Biochemist: A binder for this site on the Paenibacillus acyl carrier protein has to cover exposed hydrophobic side chains while accommodating the charged groups around them.

The target is: MEIDERIKPCITGIFRHRIEVDEQTNLLKVGVDSINFIRIVVALEEEFDIEIMDAAVKLDNFTSLPRIRSLIAGYLEQRGAGNE

The starting minibinder, of 94 residues, is: SEEKEEKEEEKKEKRKKLEEVFYRQGFRFYKEYKDLLTDDDLYEIFNIMEEFFEDHVEDALKIDDPEEAVELIKEIIKKFFDKLGIKFLRKLKQ

Here is the predicted structure of the unmutated complex.
Amino acid sequence: MEIDERIKPCITGIFRHRIEVDEQTNLLKVGVDSINFIRIVVALEEEFDIEIMDAAVKLDNFTSLPRIRSLIAGYLEQRGAGNE
Amino acid sequence: SEEKEEKEEEKKEKRKKLEEVFYRQGFRFYKEYKDLLTDDDLYEIFNIMEEFFEDHVEDALKIDDPEEAVELIKEIIKKFFDKLGIKFLRKLKQ
Repeated sequence: MEIDERIKPCITGIFRHRIEVDEQTNLLKVGVDSINFIRIVVALEEEFDIEIMDAAVKLDNFTSLPRIRSLIAGYLEQRGAGNE
Repeated sequence: SEEKEEKEEEKKEKRKKLEEVFYRQGFRFYKEYKDLLTDDDLYEIFNIMEEFFEDHVEDALKIDDPEEAVELIKEIIKKFFDKLGIKFLRKLKQ
């Protein structure tokens, strides 16, 4: 299961209109307000069953799909390492 | 001209740090109140807080010490989020 296919609905599901999210999409330009940004962060926590640290909750970490993917991958690696 | 460009970049970086404080406090507030308030009330609170932040960020930018500016805006933002949360909860209980 590809991580991008799980990330995209967490983002697109927050907006009331259709948006396309790809490698080049800048989420700042699609008009993310503060509460919708926070809802995206919470949706990602729920989808991947992770707890994103307060310090990581900043726009720079979520401006693009590659940045979100990198953040999520890091948390998933930590969870795997903690199990074994 | 170089000095002016450096001061403008410094101000942009300082504002960015203050904005991060706002998002961090908003994240903590949202997680605390998302099961207690309606979605409409949460949207209204965040709209109020965005305007409140814009009204106060200019005062924080006047503070030379970046750590002091961060602490000031952090305290003000947290305090007002909490005040709104309590106010809206009271309205729901009526």

Structural biologist: Every structure and outcome here comes from computation, not from measurement. The binder's first two helices lie against target I35, F37, I38, V41 and V42, a patch bordered by R39, E45, D54 and D60. Each round makes substitutions in the binder, starting from the best design so far.

Biochemist: Binder K16 forms a salt bridge with target D60, and binder L42 grazes target I35. How does K16G+L42A alter the interaction?

Structural biologist: The predicted interaction is greatly diminished, with no reliable placement of the binder. Glycine cannot keep the salt bridge and may loosen the first helix, though L42A could also contribute.

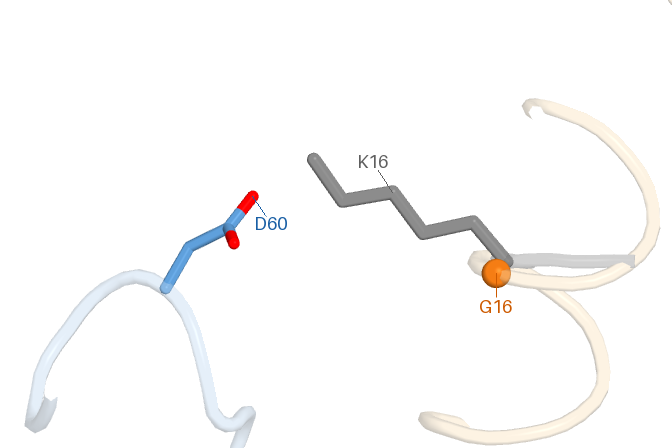
K16G near target D60, overlaid on the earlier pose, with the old side chain gray, the new orange and the target's residues blue. Only one of the repeated predictions is pictured each time, with dashes for its possible hydrogen bonds; only those that persist from model to model count as bonds in the text.

Biochemist: Binder E20 rests on target K58, near the like charge of target D60, and binder F22 brushes target S34. Can you tell me whether E20A+F22Q damages the interface?

Structural biologist: Yes, predicted binding suffers badly, and the complex is too uncertain to read. The old contacts do little to explain this; perhaps F22 supports the binder's own fold.

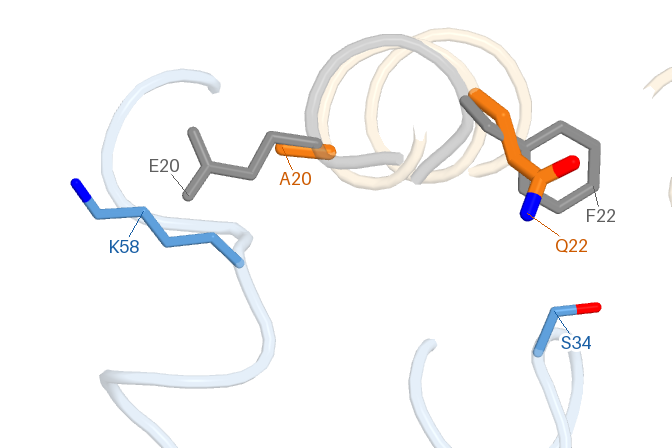
E20A+F22Q overlaid on the earlier pose, with target S34 and K58.

Biochemist: Does E10K+E19Q+E20N+F27K do anything to binding? Binder E10 and E19 have no steady partners, E20 meets target K58, and binder F27 covers target I38, V41, V42, E45 and V57.

Structural biologist: Yes, it strengthens predicted binding, giving the best design so far. Binder K27 still lies against target I38 and V41, and adds a salt bridge to E45 and a hydrogen bond to the I52 backbone. Lysine plausibly suits this boundary between greasy and polar surface. Binder N20 keeps the contact with target K58 without carrying a negative charge near D60. Either could help, and all four substitutions carry forward.

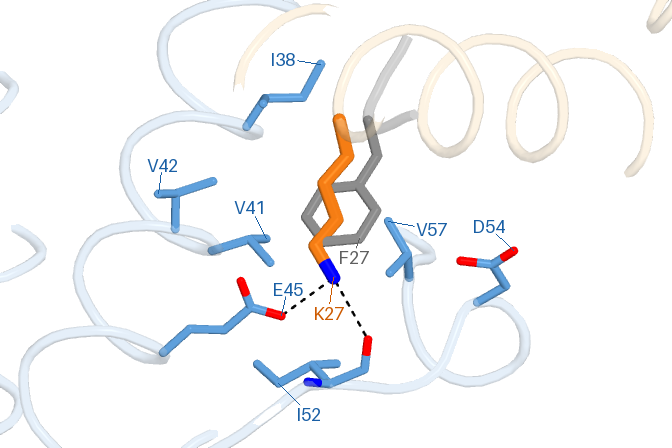
F27K among target I38, V41, E45 and I52.

Biochemist: Binder Y23 sits on target S34, F37 and L59; binder R24 contacts target D54 and V57; binder E50 hydrogen-bonds to target S34; and binder R90 has no steady partner. Is Y23F+R24S+E50D+R90E predicted to be the better binder?

Structural biologist: No, it is predicted comparable, so it isn't kept. F23 covers the same residues, suggesting the hydroxyl is dispensable. S24 touches target D54 but loses arginine's hydrogen bond to its backbone, while D50 still bonds to target S34.

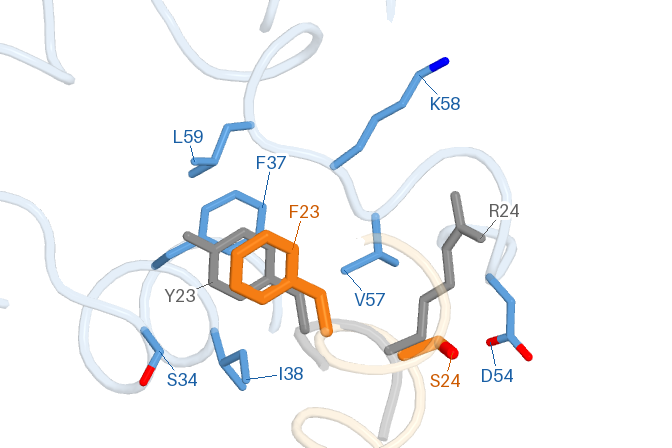
Y23F+R24S with target S34, F37, D54 and L59.

Biochemist: Binder K31 meets target V42 and E45, and binder D39 skims target R39, with Y23 and R24 placed as before. Is binding preserved, improved or reduced following Y23K+R24Y+K31R+D39E?

Structural biologist: Reduced, in the prediction. Y24 reaches target E51, M53 and D54, R31 keeps the bridge to target E45, and E39 gains one to target R39. But K23 leaves the ring's hydrophobic seat, and binder Y30 and Y43 lose their hydrogen bonds to the target. Those losses probably outweigh the gains.

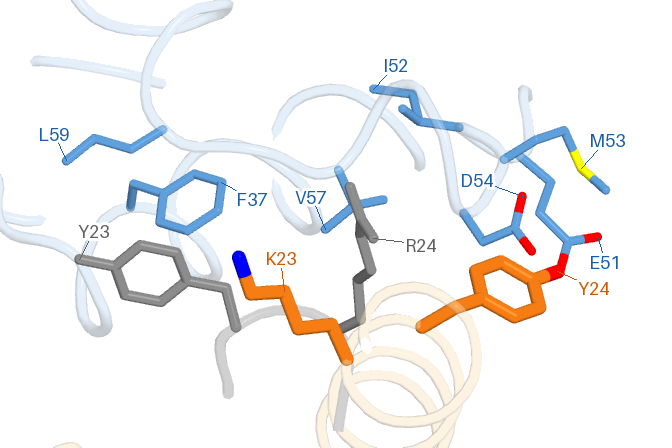
R24Y+Y23K with target F37, E51, M53, D54 and V57.

Biochemist: Is R24K+K27F+F46I+E50Y likely to strengthen binding? Binder F46 covers target I35 and I38, while R24, K27 and E50 bond to target D54, E45 and S34, respectively.

Structural biologist: No, it is expected to weaken it. K24 loses the backbone bond to target D54, F27 cannot pair with target E45, I46 reaches only target I35, and Y50 merely grazes target D33. Binder Y30 also loses target I38 and R39. The cost seems spread over polar bonds and packing.

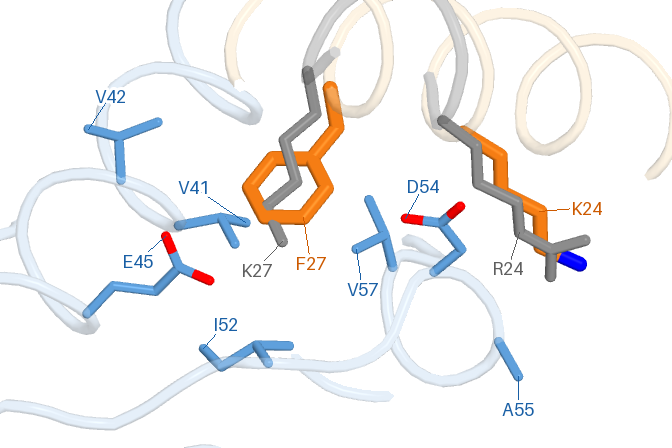
K27F+R24K with target V41, E45, D54 and V57.

Biochemist: Binder Y30 lies across target I38, R39 and V42, hydrogen-bonding to R39, and binder E50 holds target S34. State how Y30E+E50R alters the interaction.

Structural biologist: It is sharply diminished in the model, and no dependable complex emerges. Glutamate would put charge against hydrophobic surface, and arginine would replace a hydrogen-bond acceptor with a donor. Either may be responsible.

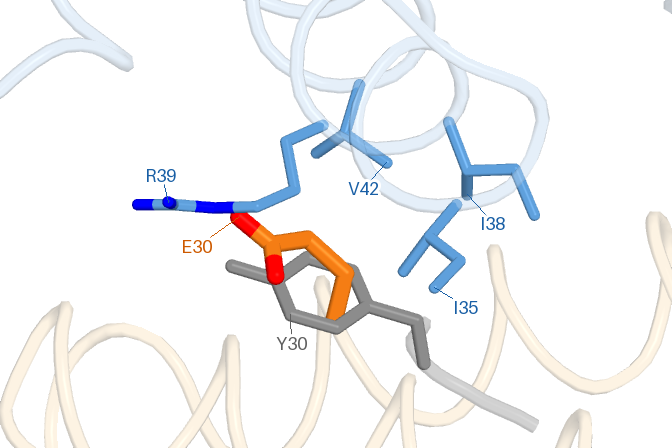
Y30E with target I35, I38, R39 and V42.

Biochemist: Would Y23L+E50D damage the interface? It replaces the ring on target S34, F37 and L59, and shortens the acid bonded to S34.

Structural biologist: No, predicted binding holds, and the best design so far stands. L23 covers the same residues, and D50 keeps a bond to the target S34 side chain, though not its backbone. Binder position 23 apparently need not be aromatic.

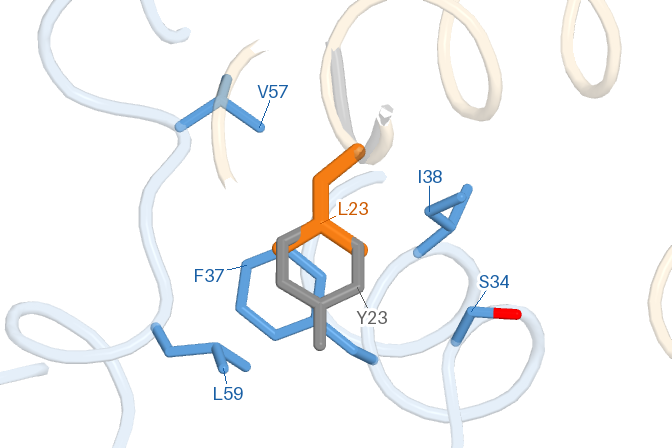
Y23L with target S34, F37 and L59.

Biochemist: Binder N20 rests on target K58 and Y23 on the patch around target F37, while binder F22 and L42 lightly touch target S34 and I35. Does N20H+F22R+Y23S+L42Y affect binding at all?

Structural biologist: Yes, it greatly weakens predicted binding. H20 shifts to target D54 and A55, Y42 gains target I35 and R39, and R22 has no steady partner. S23 only skims the patch, and binder K16 loses its bridge to target D60. Serine is probably too small to stand in for the ring, although its effect isn't isolated.

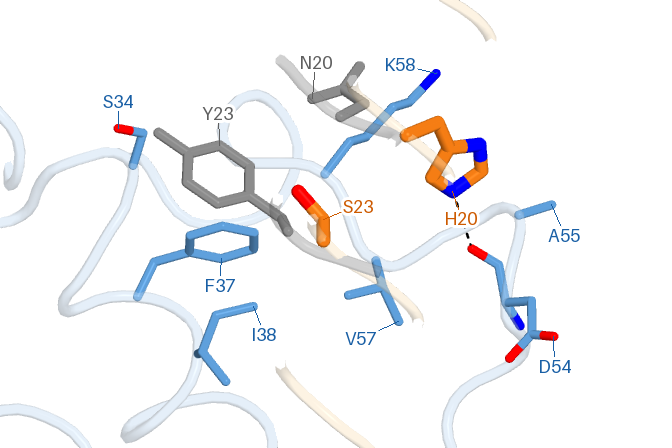
Y23S+N20H with target F37, D54, A55 and K58.

Biochemist: Is N20F+Y23I+K27R+E50S predicted to bind better? The outgoing residues contact target K58, F37, E45 and S34, respectively, among others.

Structural biologist: No, it is predicted far worse, without a trustworthy arrangement of the chains. Isoleucine and arginine retain hydrophobicity and charge but change shape. With several contacts disturbed together, the cause stays open.

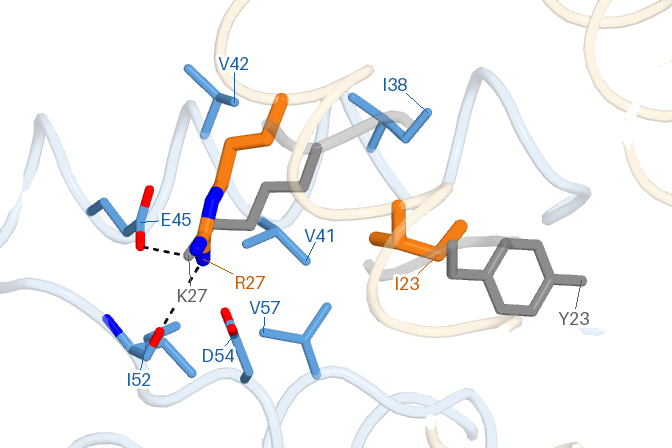
K27R+Y23I with target I38, V41, E45 and I52.

Biochemist: Binder Y43 leans on target I35 and hydrogen-bonds to N36 and R39. Binder N20, F22 and Y30 lie by target K58, S34 and R39. Is binding preserved, improved or reduced after N20Q+F22Y+Y30L+Y43L?

Structural biologist: Computed binding is much reduced, and the binder finds no convincing position. Leucine cannot make either tyrosine's hydrogen bonds, which may matter around target R39.

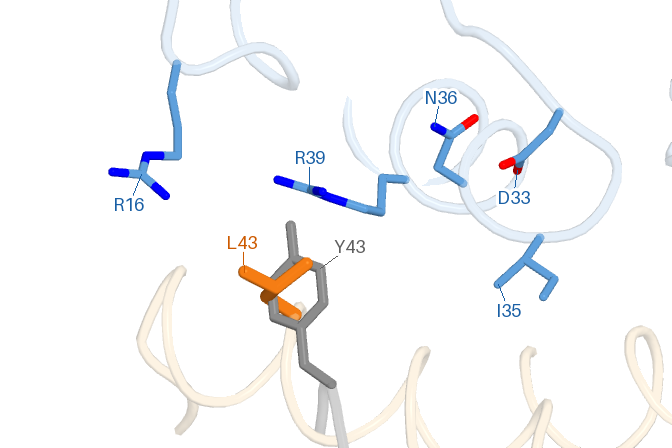
Y43L with target I35, N36 and R39.

Biochemist: Binder R24 touches target V57 and bonds to the D54 backbone, and binder E50 grips target S34. Is R24V+E50D likely to strengthen binding?

Structural biologist: Yes, that is the prediction, and it becomes the best design so far. V24 rests on target D54, D50 bonds to target S34, and binder N20 now hydrogen-bonds to the backbones of target D54 and V57. Compact valine may let that asparagine settle in. E50D also appears in two neutral rounds, one with R24S, which points toward valine without proving it.

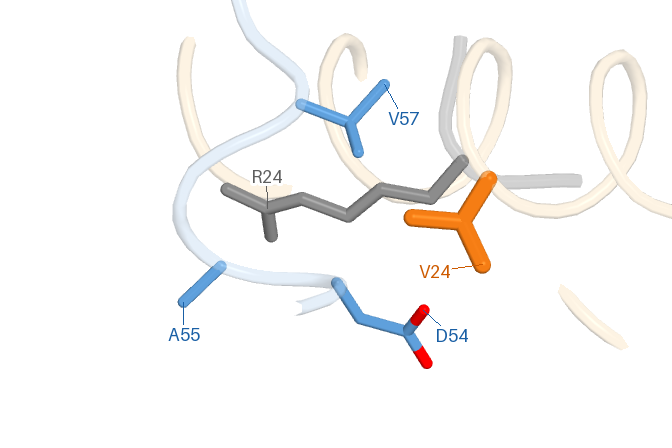
R24V with target D54, A55 and V57.

Biochemist: Binder K34 and D40 now form salt bridges with target E46 and R16. Binder F22 brushes target S34, and binder N47 has no steady partner. How does F22L+K34R+D40K+N47R alter the interaction?

Structural biologist: It leaves the predicted interaction essentially unaltered and isn't adopted. R34 keeps the bridge to target E46, while L22, K40 and R47 make no lasting contact. The bridge to target R16 appears expendable.

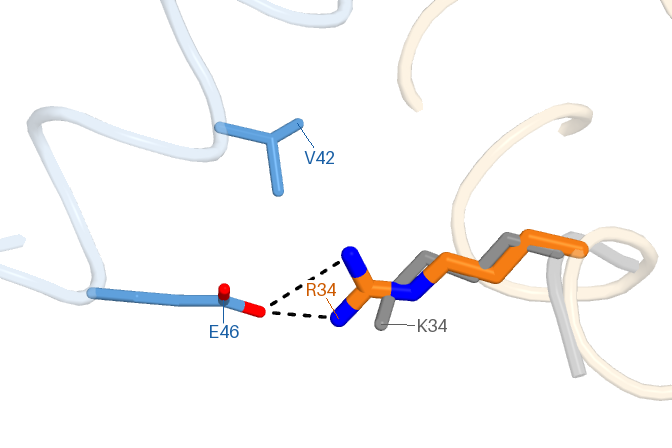
K34R with target V42 and E46.

Biochemist: Can you say whether Y23F+K34R damages the interface? The tyrosine covers target S34, F37 and L59, and the lysine pairs with target E46.

Structural biologist: No, binding is expected to hold, and the best design so far is unchanged. Both replacements keep those partners, presumably because the ring and the positive charge survive.

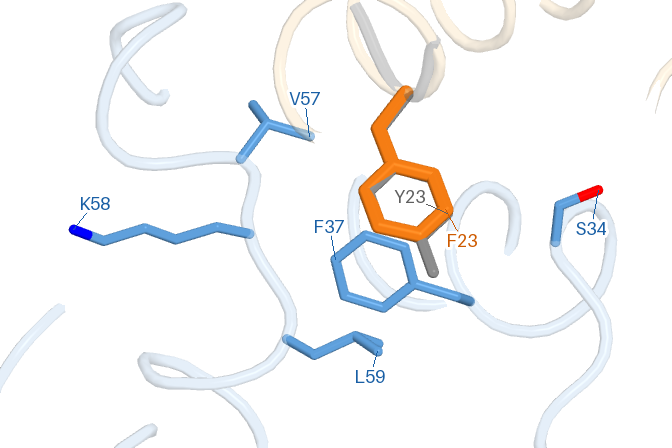
Y23F with target S34, F37 and L59.

Biochemist: Binder G26 just reaches target I38, binder Y43 bonds to target N36 and R39, binder F46 covers target I35 and I38, and binder D50 bonds to target S34. Does G26P+Y43N+F46W+D50E do anything to binding?

Structural biologist: Yes, it severely weakens modelled binding, leaving no credible complex to inspect. Proline could distort the first helix, asparagine may fall short of tyrosine's partners, and tryptophan may be too bulky. D50E restores a residue tolerated earlier, so it is the least likely cause.

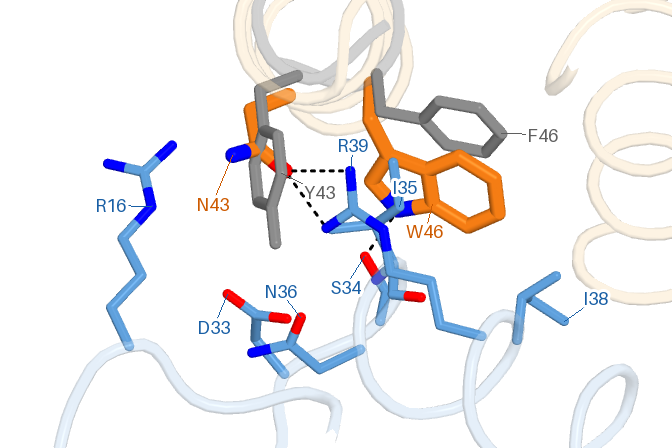
Y43N+F46W with target I35, N36, I38 and R39.

Biochemist: Is Y23F+G26Q predicted to be the better binder? Again, binder Y23 sits on target S34, F37 and L59, and binder G26 lies beside target I38.

Structural biologist: No, it is predicted worse. F23 adds target I38, and Q26 lies against I38 and bonds to target S34, so the contacts don't explain the decline. Since Y23F is tolerated elsewhere, I suspect glutamine crowds a close approach between the helices.

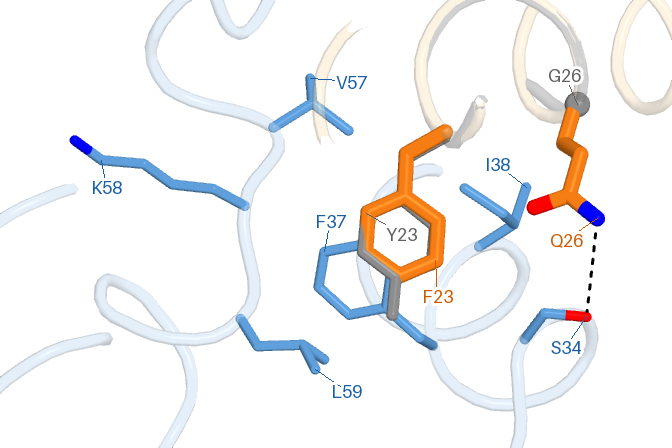
Y23F+G26Q with target S34, F37, I38 and L59.

Biochemist: Binder Y23, Y30, Y43 and F46 together cover target I35, F37, I38, V42 and L59, and the middle two bond to target R39. Is binding preserved, improved or reduced following Y23H+Y30H+Y43F+F46V?

Structural biologist: Predicted binding is greatly reduced, and the binder's placement is unresolved. The histidines are smaller and more polar, phenylalanine lacks the bonding hydroxyl, and valine offers less surface. Together they probably erode the core of the interface, though none can be singled out.

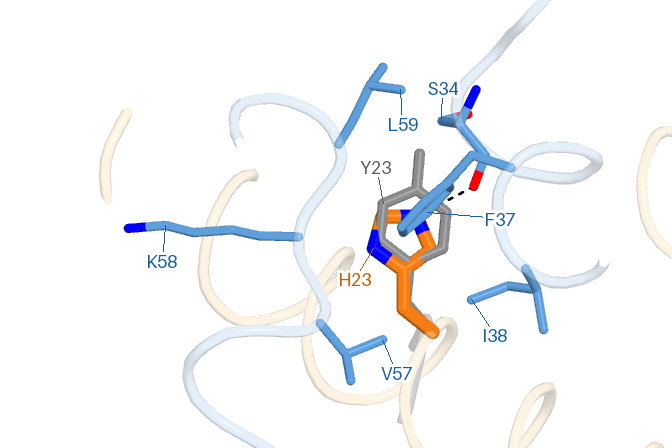
Y23H with target S34, F37, I38 and L59.

Biochemist: Which design comes out best overall?

Structural biologist: The one carrying E10K+E19Q+E20N+R24V+F27K+E50D, which is predicted to bind better than the start, with a confidently modelled interface.

Its sequence is: SEEKEEKEEKKKEKRKKLQNVFYVQGKRFYKEYKDLLTDDDLYEIFNIMDEFFEDHVEDALKIDDPEEAVELIKEIIKKFFDKLGIKFLRKLKQ

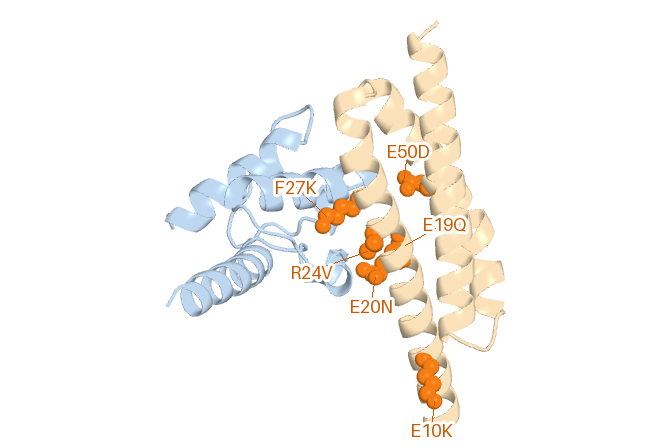
The final complex, with the target pale blue, the binder pale orange and the side chains that differ from the start as orange spheres.

Biochemist: So what does this target want from a binder?

Structural biologist: The predictions favor large hydrophobic side chains over target I35, F37, I38 and V42. Binder position 23 accepts tyrosine, phenylalanine or leucine, and F46 adds cover, while Y30 and Y43 combine packing with hydrogen bonds to target R39.

Around that core, they favor binder lysines at 16 for target D60 and at 27 and 31 for target E45, with lysine or arginine at 34 for target E46. Binder N20 and a compact V24 suit the stretch around target D54, and an acid at binder position 50 suits target S34.

They disfavor small or charged residues at binder position 23, replacing G26, and giving up the tyrosines at 30 and 43. Because the substitutions come in groups, each of these preferences remains an inference.